# A minibinder at the surface of a phosphoesterase

The target is a phosphoesterase, an enzyme that hydrolyzes phosphate ester bonds, and the sequence used here may be a single domain of it. The site considered is built from loops, strands and helical segments, and it mixes nonpolar side chains with polar and charged ones.

Target sequence: MKILVVSDNHREEKILTEIVQKMGNQVDLMIHCGDSELAPDQEPMSNFKAVKGNNDYGLSYPNELVINAGQEQLYLTHGHLQRVNFSLTPLMLTGQEKGASIVCYGHTHQLGAVYDHQMLIINPGSISFPRGEYAKLGGTFAIVDAQPERFIVDYYNRQMEAVPELRCEFSR

Starting binder sequence: QLFLFGQRPEYKWPEEQVLAFAKELIGDYRDMGGEMTEAEFLQAVRQFVSRVADPELVEKSMRYVRDALQ

Every structure here is a computed model, and every binding outcome is a prediction from such models rather than a measurement. Each step mutates the best design so far and is compared with it. The minibinder has 70 residues, so any higher residue number belongs to the target.

## The binder's loops and helices

Step 1 is Y11K/E35K, and this variant is predicted to be a weaker binder than the starting design. Both positions lie in loops, where lysine replaces an aromatic ring and reverses a negative charge. Neither the starting design nor the variant can be placed reliably on the target, so contacts cannot explain the result.

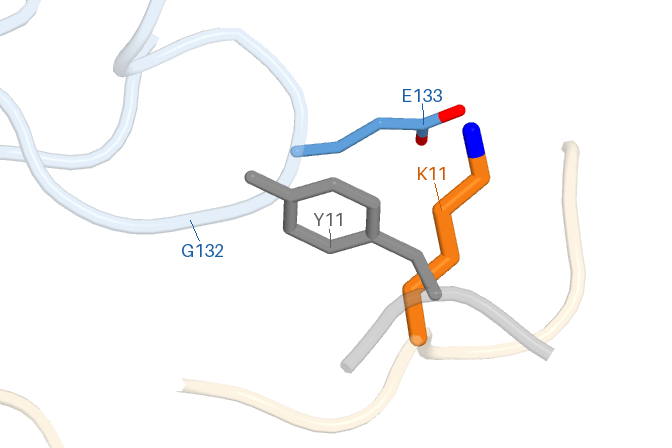
Y11K beside target G132 and E133, with the old side chain gray, the new one orange and target residues blue. Dashes in these pictures mark polar contacts in a single prediction; only those that persist from model to model count as bonds in the text.

Step 2 makes Q7R/Q17L, and the prediction is that it weakens binding. A loop glutamine gives way to a positive charge, and a glutamine in helix 1 to a hydrocarbon side chain. Losing amides that both donate and accept hydrogen bonds may matter, but the binder's position is too uncertain to tell.

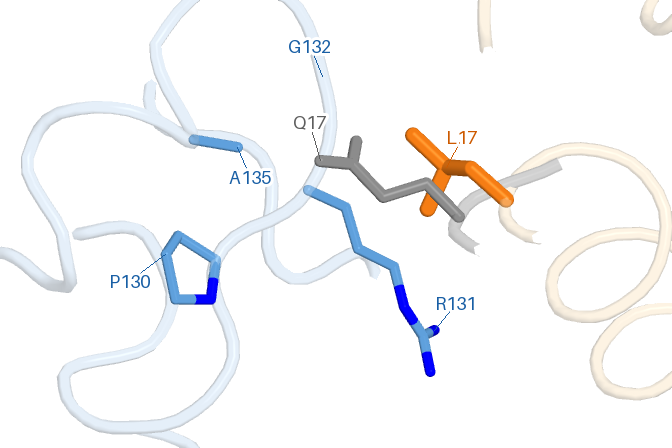
Q17L with target P130, R131, G132 and A135.

In step 3, D28A/F41L destabilizes the modelled complex. Helix 1 loses a carboxylate, and helix 2 trades an aromatic ring for a smaller aliphatic group. The loss could be polar, nonpolar or both, and there is no dependable structure to decide.

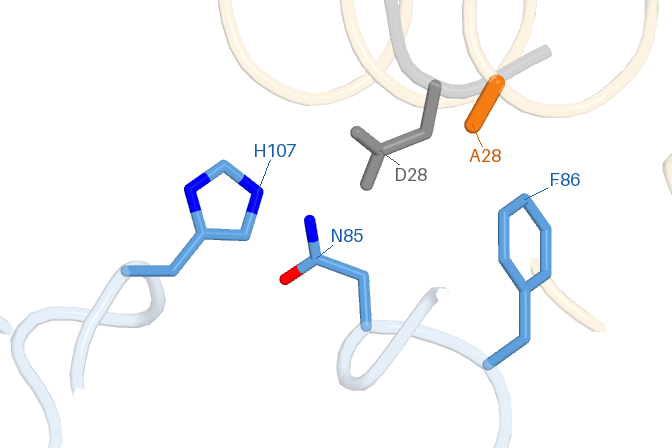
D28A with target N85, F86 and H107.

The F5I/E24R variant of step 4 is expected to bind more weakly than the best design so far. It puts a β-branched residue in the N-terminal loop and reverses a charge on helix 1. The docking remains uncertain, and the effects of the two mutations cannot be separated.

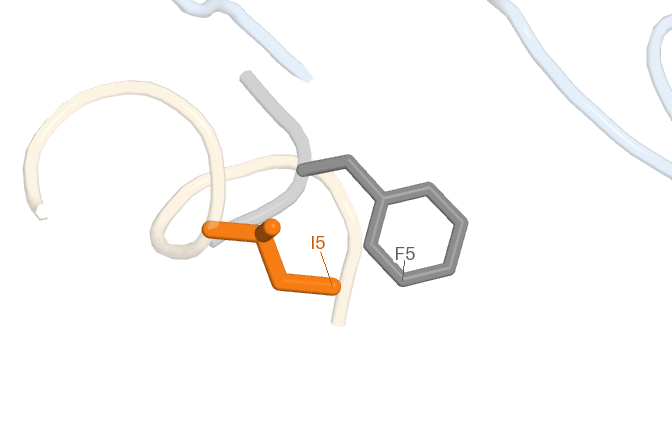
F5I, with the old binder overlaid on the new pose and no target residue near enough to draw.

## The N-terminal loop and positions beyond it

For step 5, F5V/R8T, the prediction is that binding stays about the same. Both loop side chains shrink and become β-branched, and a positive charge disappears. With no well-defined complex, this tolerance says little about either position, and the mutations are not kept.

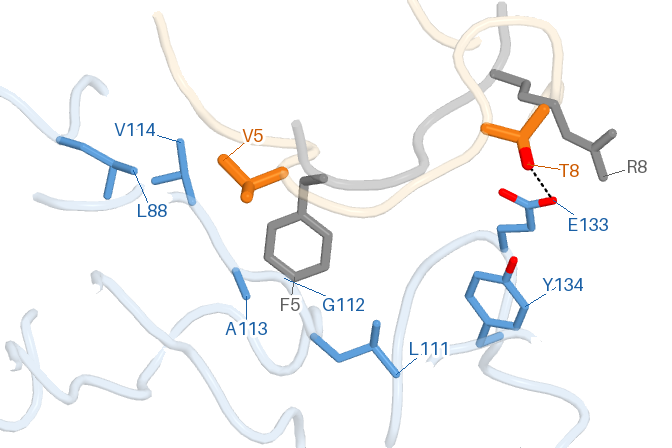
F5V/R8T with target L88, L111 to V114, E133 and Y134.

In step 6, L2Y/F5L leaves the computed stability of the complex essentially unchanged. The loop gains an aromatic ring at position 2 and loses one at position 5, remaining largely hydrophobic. It still has no clear location on the target, and the starting design stays.

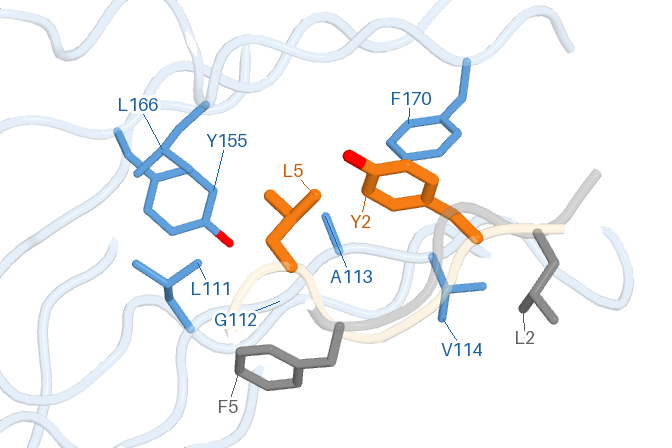
L2Y/F5L with target L111 to V114, Y155, L166 and F170.

Step 7 gives the F3Y/G6W variant, whose predicted binding is little different from that of the best design so far. Tyrosine adds only a hydroxyl, whereas tryptophan replaces the most flexible residue with the largest. The extra bulk in the loop produces no defined interface and is not carried forward.

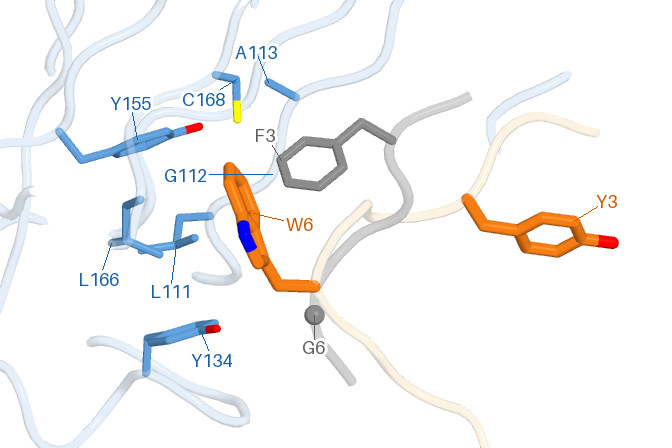
F3Y/G6W with target L111 to A113, Y134, Y155, L166 and C168.

Step 8 makes Q17W/D28H, which is expected to weaken binding. Helix 1 receives a bulky indole in place of an amide and a mostly neutral imidazole in place of an acid. Either size or charge could be responsible, since the models offer no trustworthy contacts.

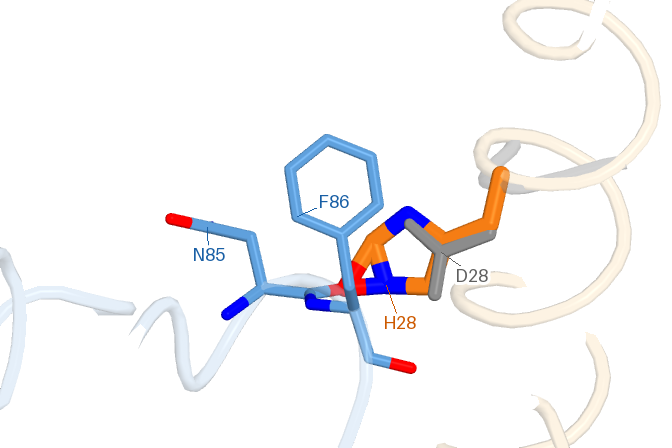
D28H with target N85 and F86, the old binder overlaid on the new pose.

In step 9, W13N/F41Y destabilizes the predicted complex. The loop loses a broad aromatic surface, while the ring on helix 2 gains a hydroxyl. Both changes leave less purely nonpolar surface to bury, a possible cause that the uncertain structures cannot confirm.

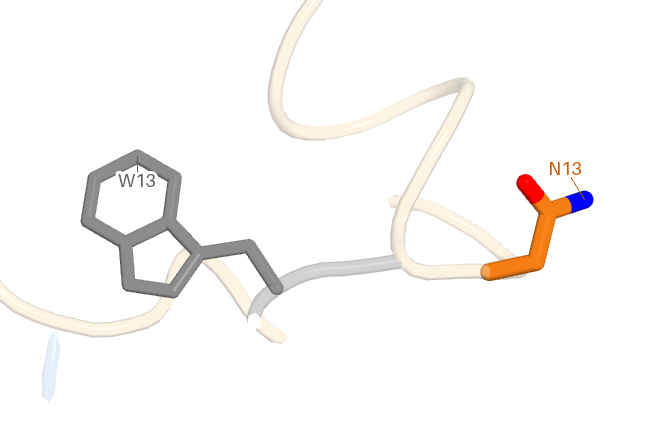
W13N, with the old binder superimposed on the new pose and no target residue within drawing range.

The F3Y/W13N variant of step 10 is a weaker predicted binder than the best design so far. W13N has now appeared in two unfavorable pairs, whereas F3Y was also part of a neutral one. This suggests that the loop tryptophan is useful, although W13N is never tested alone and neither complex is well defined.

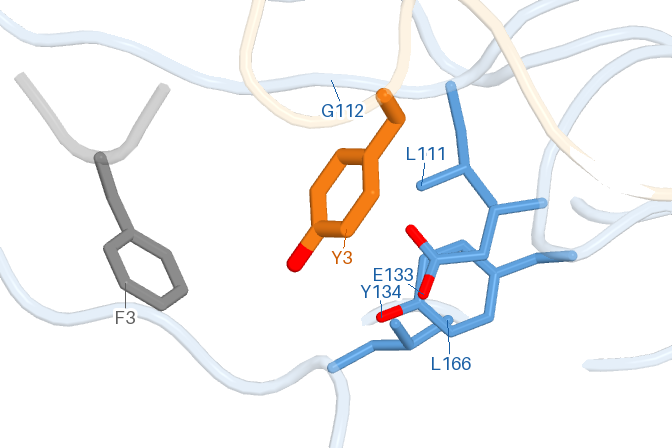
F3Y with target L111, G112, E133, Y134 and L166, the old binder overlaid on the new pose.

For step 11, F5V/E35W, the expectation is that binding is roughly unchanged. One loop loses an aromatic ring, and the loop between helices 1 and 2 gains one in place of an acid. The binder's placement stays unresolved, and the starting design remains the best design so far.

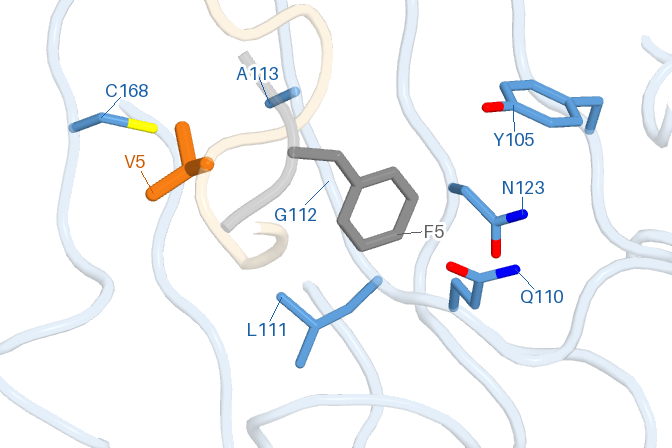
F5V with target Y105, Q110 to A113, N123 and C168.

## The face formed by helices 1 and 2

In step 12, F21L/F48I greatly stabilizes the modelled complex, and both mutations are carried forward. The binder now takes a well-defined position. I48 on helix 2 packs against target F86, while L21 on helix 1 only grazes target N85 and R131.

Both mutations replace a large, rigid ring with a smaller side chain that is still hydrophobic. A reasonable inference is that one or both phenylalanines kept the helices from settling around target F86. The old contacts are unknown, however, and neither mutation can take the credit alone.

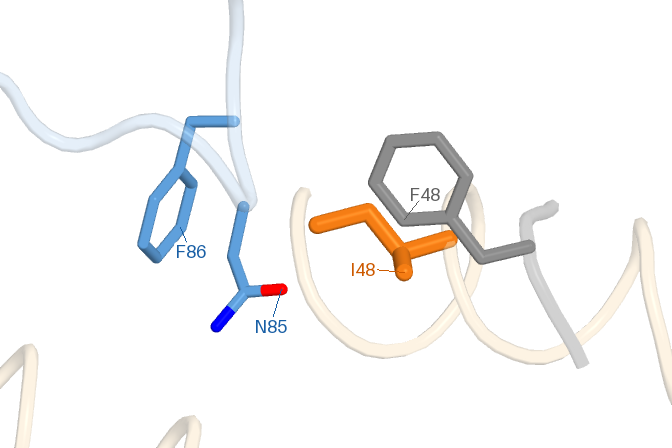
F48I with target N85 and F86.

Step 13 gives the E24I/F41L variant, predicted to be a far weaker binder than the best design so far. Before the change, binder E24 on helix 1 hydrogen-bonds to target N85, rests against H107 and forms a salt bridge with R131. Binder F41 on helix 2 lies against target F86. Afterwards, the binder can no longer be placed with confidence.

An isoleucine side chain can make neither the hydrogen bond nor the salt bridge, and leucine lacks a flat aromatic face to offer F86. Either loss could account for the result, and both E24 and F41 are retained.

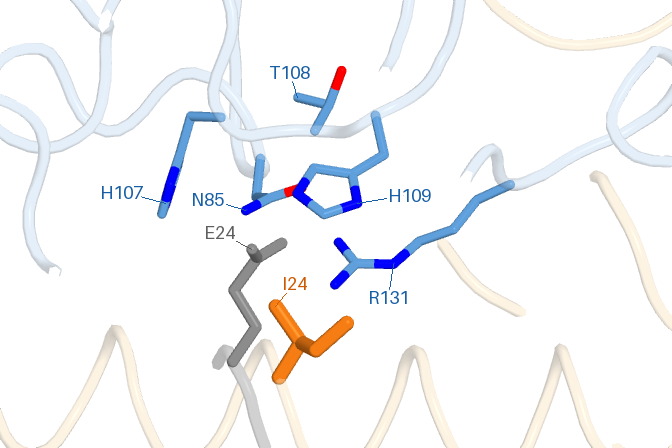
E24I with target N85, H107, T108, H109 and R131.

Step 14 makes R8N/L25S, and the prediction is that it strengthens binding, so this becomes the best design so far. Binder R8 in the loop had packed against target E133 and formed a salt bridge with it, whereas N8 hardly reaches it. Binder L25 on helix 1 had packed against target N85 and F86, whereas S25 just brushes F86.

These local losses do not explain an improvement, but the binder also shifts. Its L4 gains packing against target L88, A113 and V114, while its F5 loses contact with G112 and its M36 with F86. The smaller side chains may permit a position that seats L4 better, which is why we judge a mutation across the whole interface.

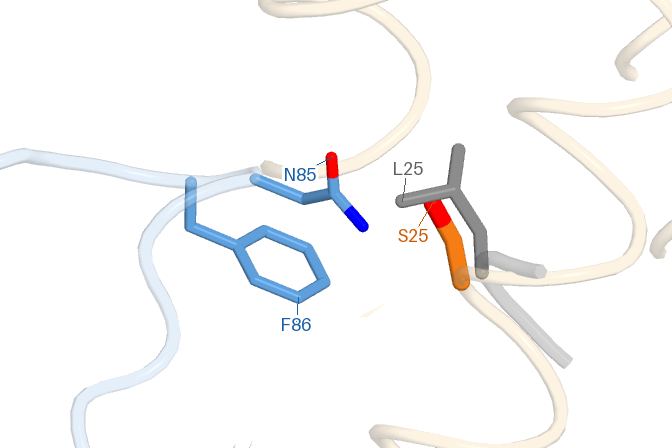
L25S with target N85 and F86.

## Contacts along the target's strands and around F86

In step 15, L4V/G6Q greatly destabilizes the computed complex. In the binder's loop, L4 had nestled among target L88, G112, A113 and V114. The shorter V4 instead touches F170 and makes a backbone hydrogen bond with A113. Position 6 has only marginal contacts, with target L111, Y134 and L166 as glycine and with E133 as glutamine.

The neighbors rearrange too. Binder F5 gains packing against target L111, G112 and Y155, but loses its own backbone bond to A113 and its contact with R167. Binder Q7 no longer packs against Q110. The loop appears to slip along the target strand, perhaps because valine cannot fill the leucine's place or because glutamine restricts the backbone.

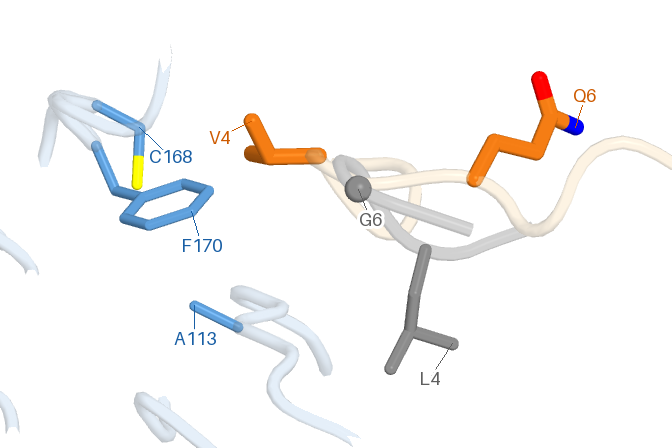
L4V/G6Q with target A113, C168 and F170, the old binder overlaid on the new pose.

The N8R/S25D variant of step 16 is expected to bind far more weakly than the best design so far. Binder N8 and S25 had only glancing contacts, with target E133 and F86 respectively, yet the variant has no reliable position on the target.

Arginine at position 8 was compatible with a defined complex in step 12, so suspicion falls on D25. Leucine and serine are both uncharged, whereas aspartate would bring a carboxylate close to the nonpolar ring of target F86 and to the binder's acidic E24 and D28. This remains an inference, since S25D is not tested alone.

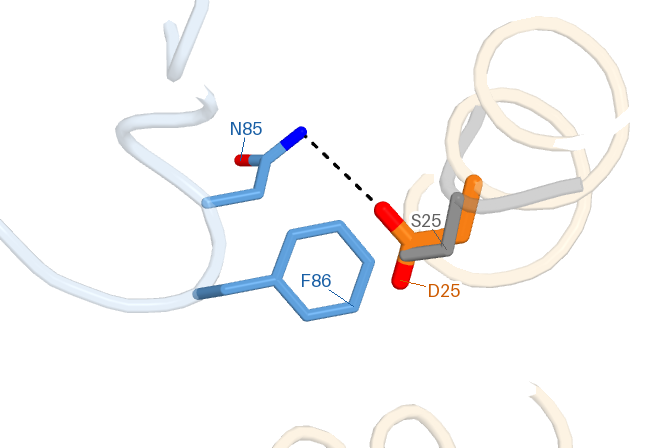
S25D with target N85 and F86.

For step 17, L2G/F5M, the prediction is that binding weakens greatly. Binder L2 had covered target M92, V114 and D116, but glycine has no side chain and merely skims Y115. Binder F5 had packed against target L166, R167 and C168 while its backbone bonded to that of A113. The more flexible M5 contacts Y155, L166 and C168 without that bond.

Binder L4, though unchanged, also loses its packing against target L88, G112 and A113. The hydrophobic residues of this loop seem to hold one another in place.

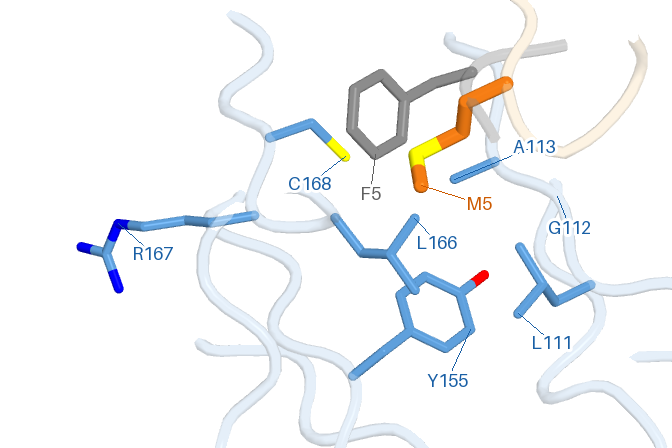
F5M with target L111 to A113, Y155 and L166 to C168.

In step 18, F5L/W13Y strongly destabilizes the predicted complex. Binder L5 keeps the backbone bond to target A113 and the contact with L166, but exchanges R167 and C168 for L111 and Y155. Binder W13 had spread across target Q110, R131 and G132. The smaller Y13 keeps G132 and hydrogen-bonds to Q110, but loses R131.

The backbone of binder G6 also gains a hydrogen bond to Q110, while L4 again comes away from target L88, G112 and A113. The new hydrogen bonds apparently do not repay the lost packing, though the blame cannot be assigned to one mutation.

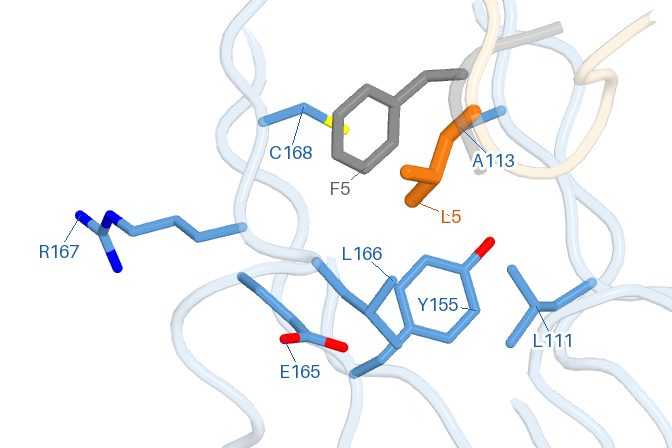
F5L with target L111, A113, Y155 and E165 to C168.

## The interface as a whole

The best design overall comes from step 14 and carries R8N/F21L/L25S/F48I. It has a confidently modelled interface and is predicted to bind far better than the starting design.

Final binder sequence: QLFLFGQNPEYKWPEEQVLALAKESIGDYRDMGGEMTEAEFLQAVRQIVSRVADPELVEKSMRYVRDALQ

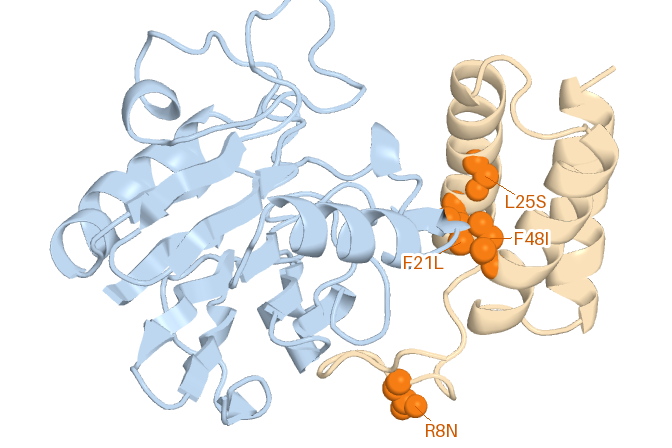
The whole final complex, with the target pale blue, the binder pale orange and side chains that differ from the start as orange spheres.

The predictions favor a hydrophobic N-terminal loop along the target's strands. Binder L2 and L4 meet the surface around target V114, and F5 packs against L166 to C168 while pairing its backbone with A113. Further along, binder Q7 and Q17 hydrogen-bond to the backbones of target L111 and G132, respectively. The aromatic Y11 covers target G132 and E133, and W13 spans Q110, R131 and G132.

Around target F86, the models favor a nonpolar cradle made of binder M32, F41, A44, V45 and I48, with L21 against the neighboring N85. Acidic binder residues serve the polar rim: E24 pairs with target N85 and R131, D28 with N85 and H107, and E35 with R83.

Because the mutations come in pairs, advice on single positions is tentative. The predictions favor medium aliphatic side chains over phenylalanine at binder positions 21 and 48, and small, uncharged ones at 8 and 25. They argue against a negative charge at 25, against removing the acids at 24 and 28, and against trimming L2, L4, F5, W13 or F41 once the binder is well seated.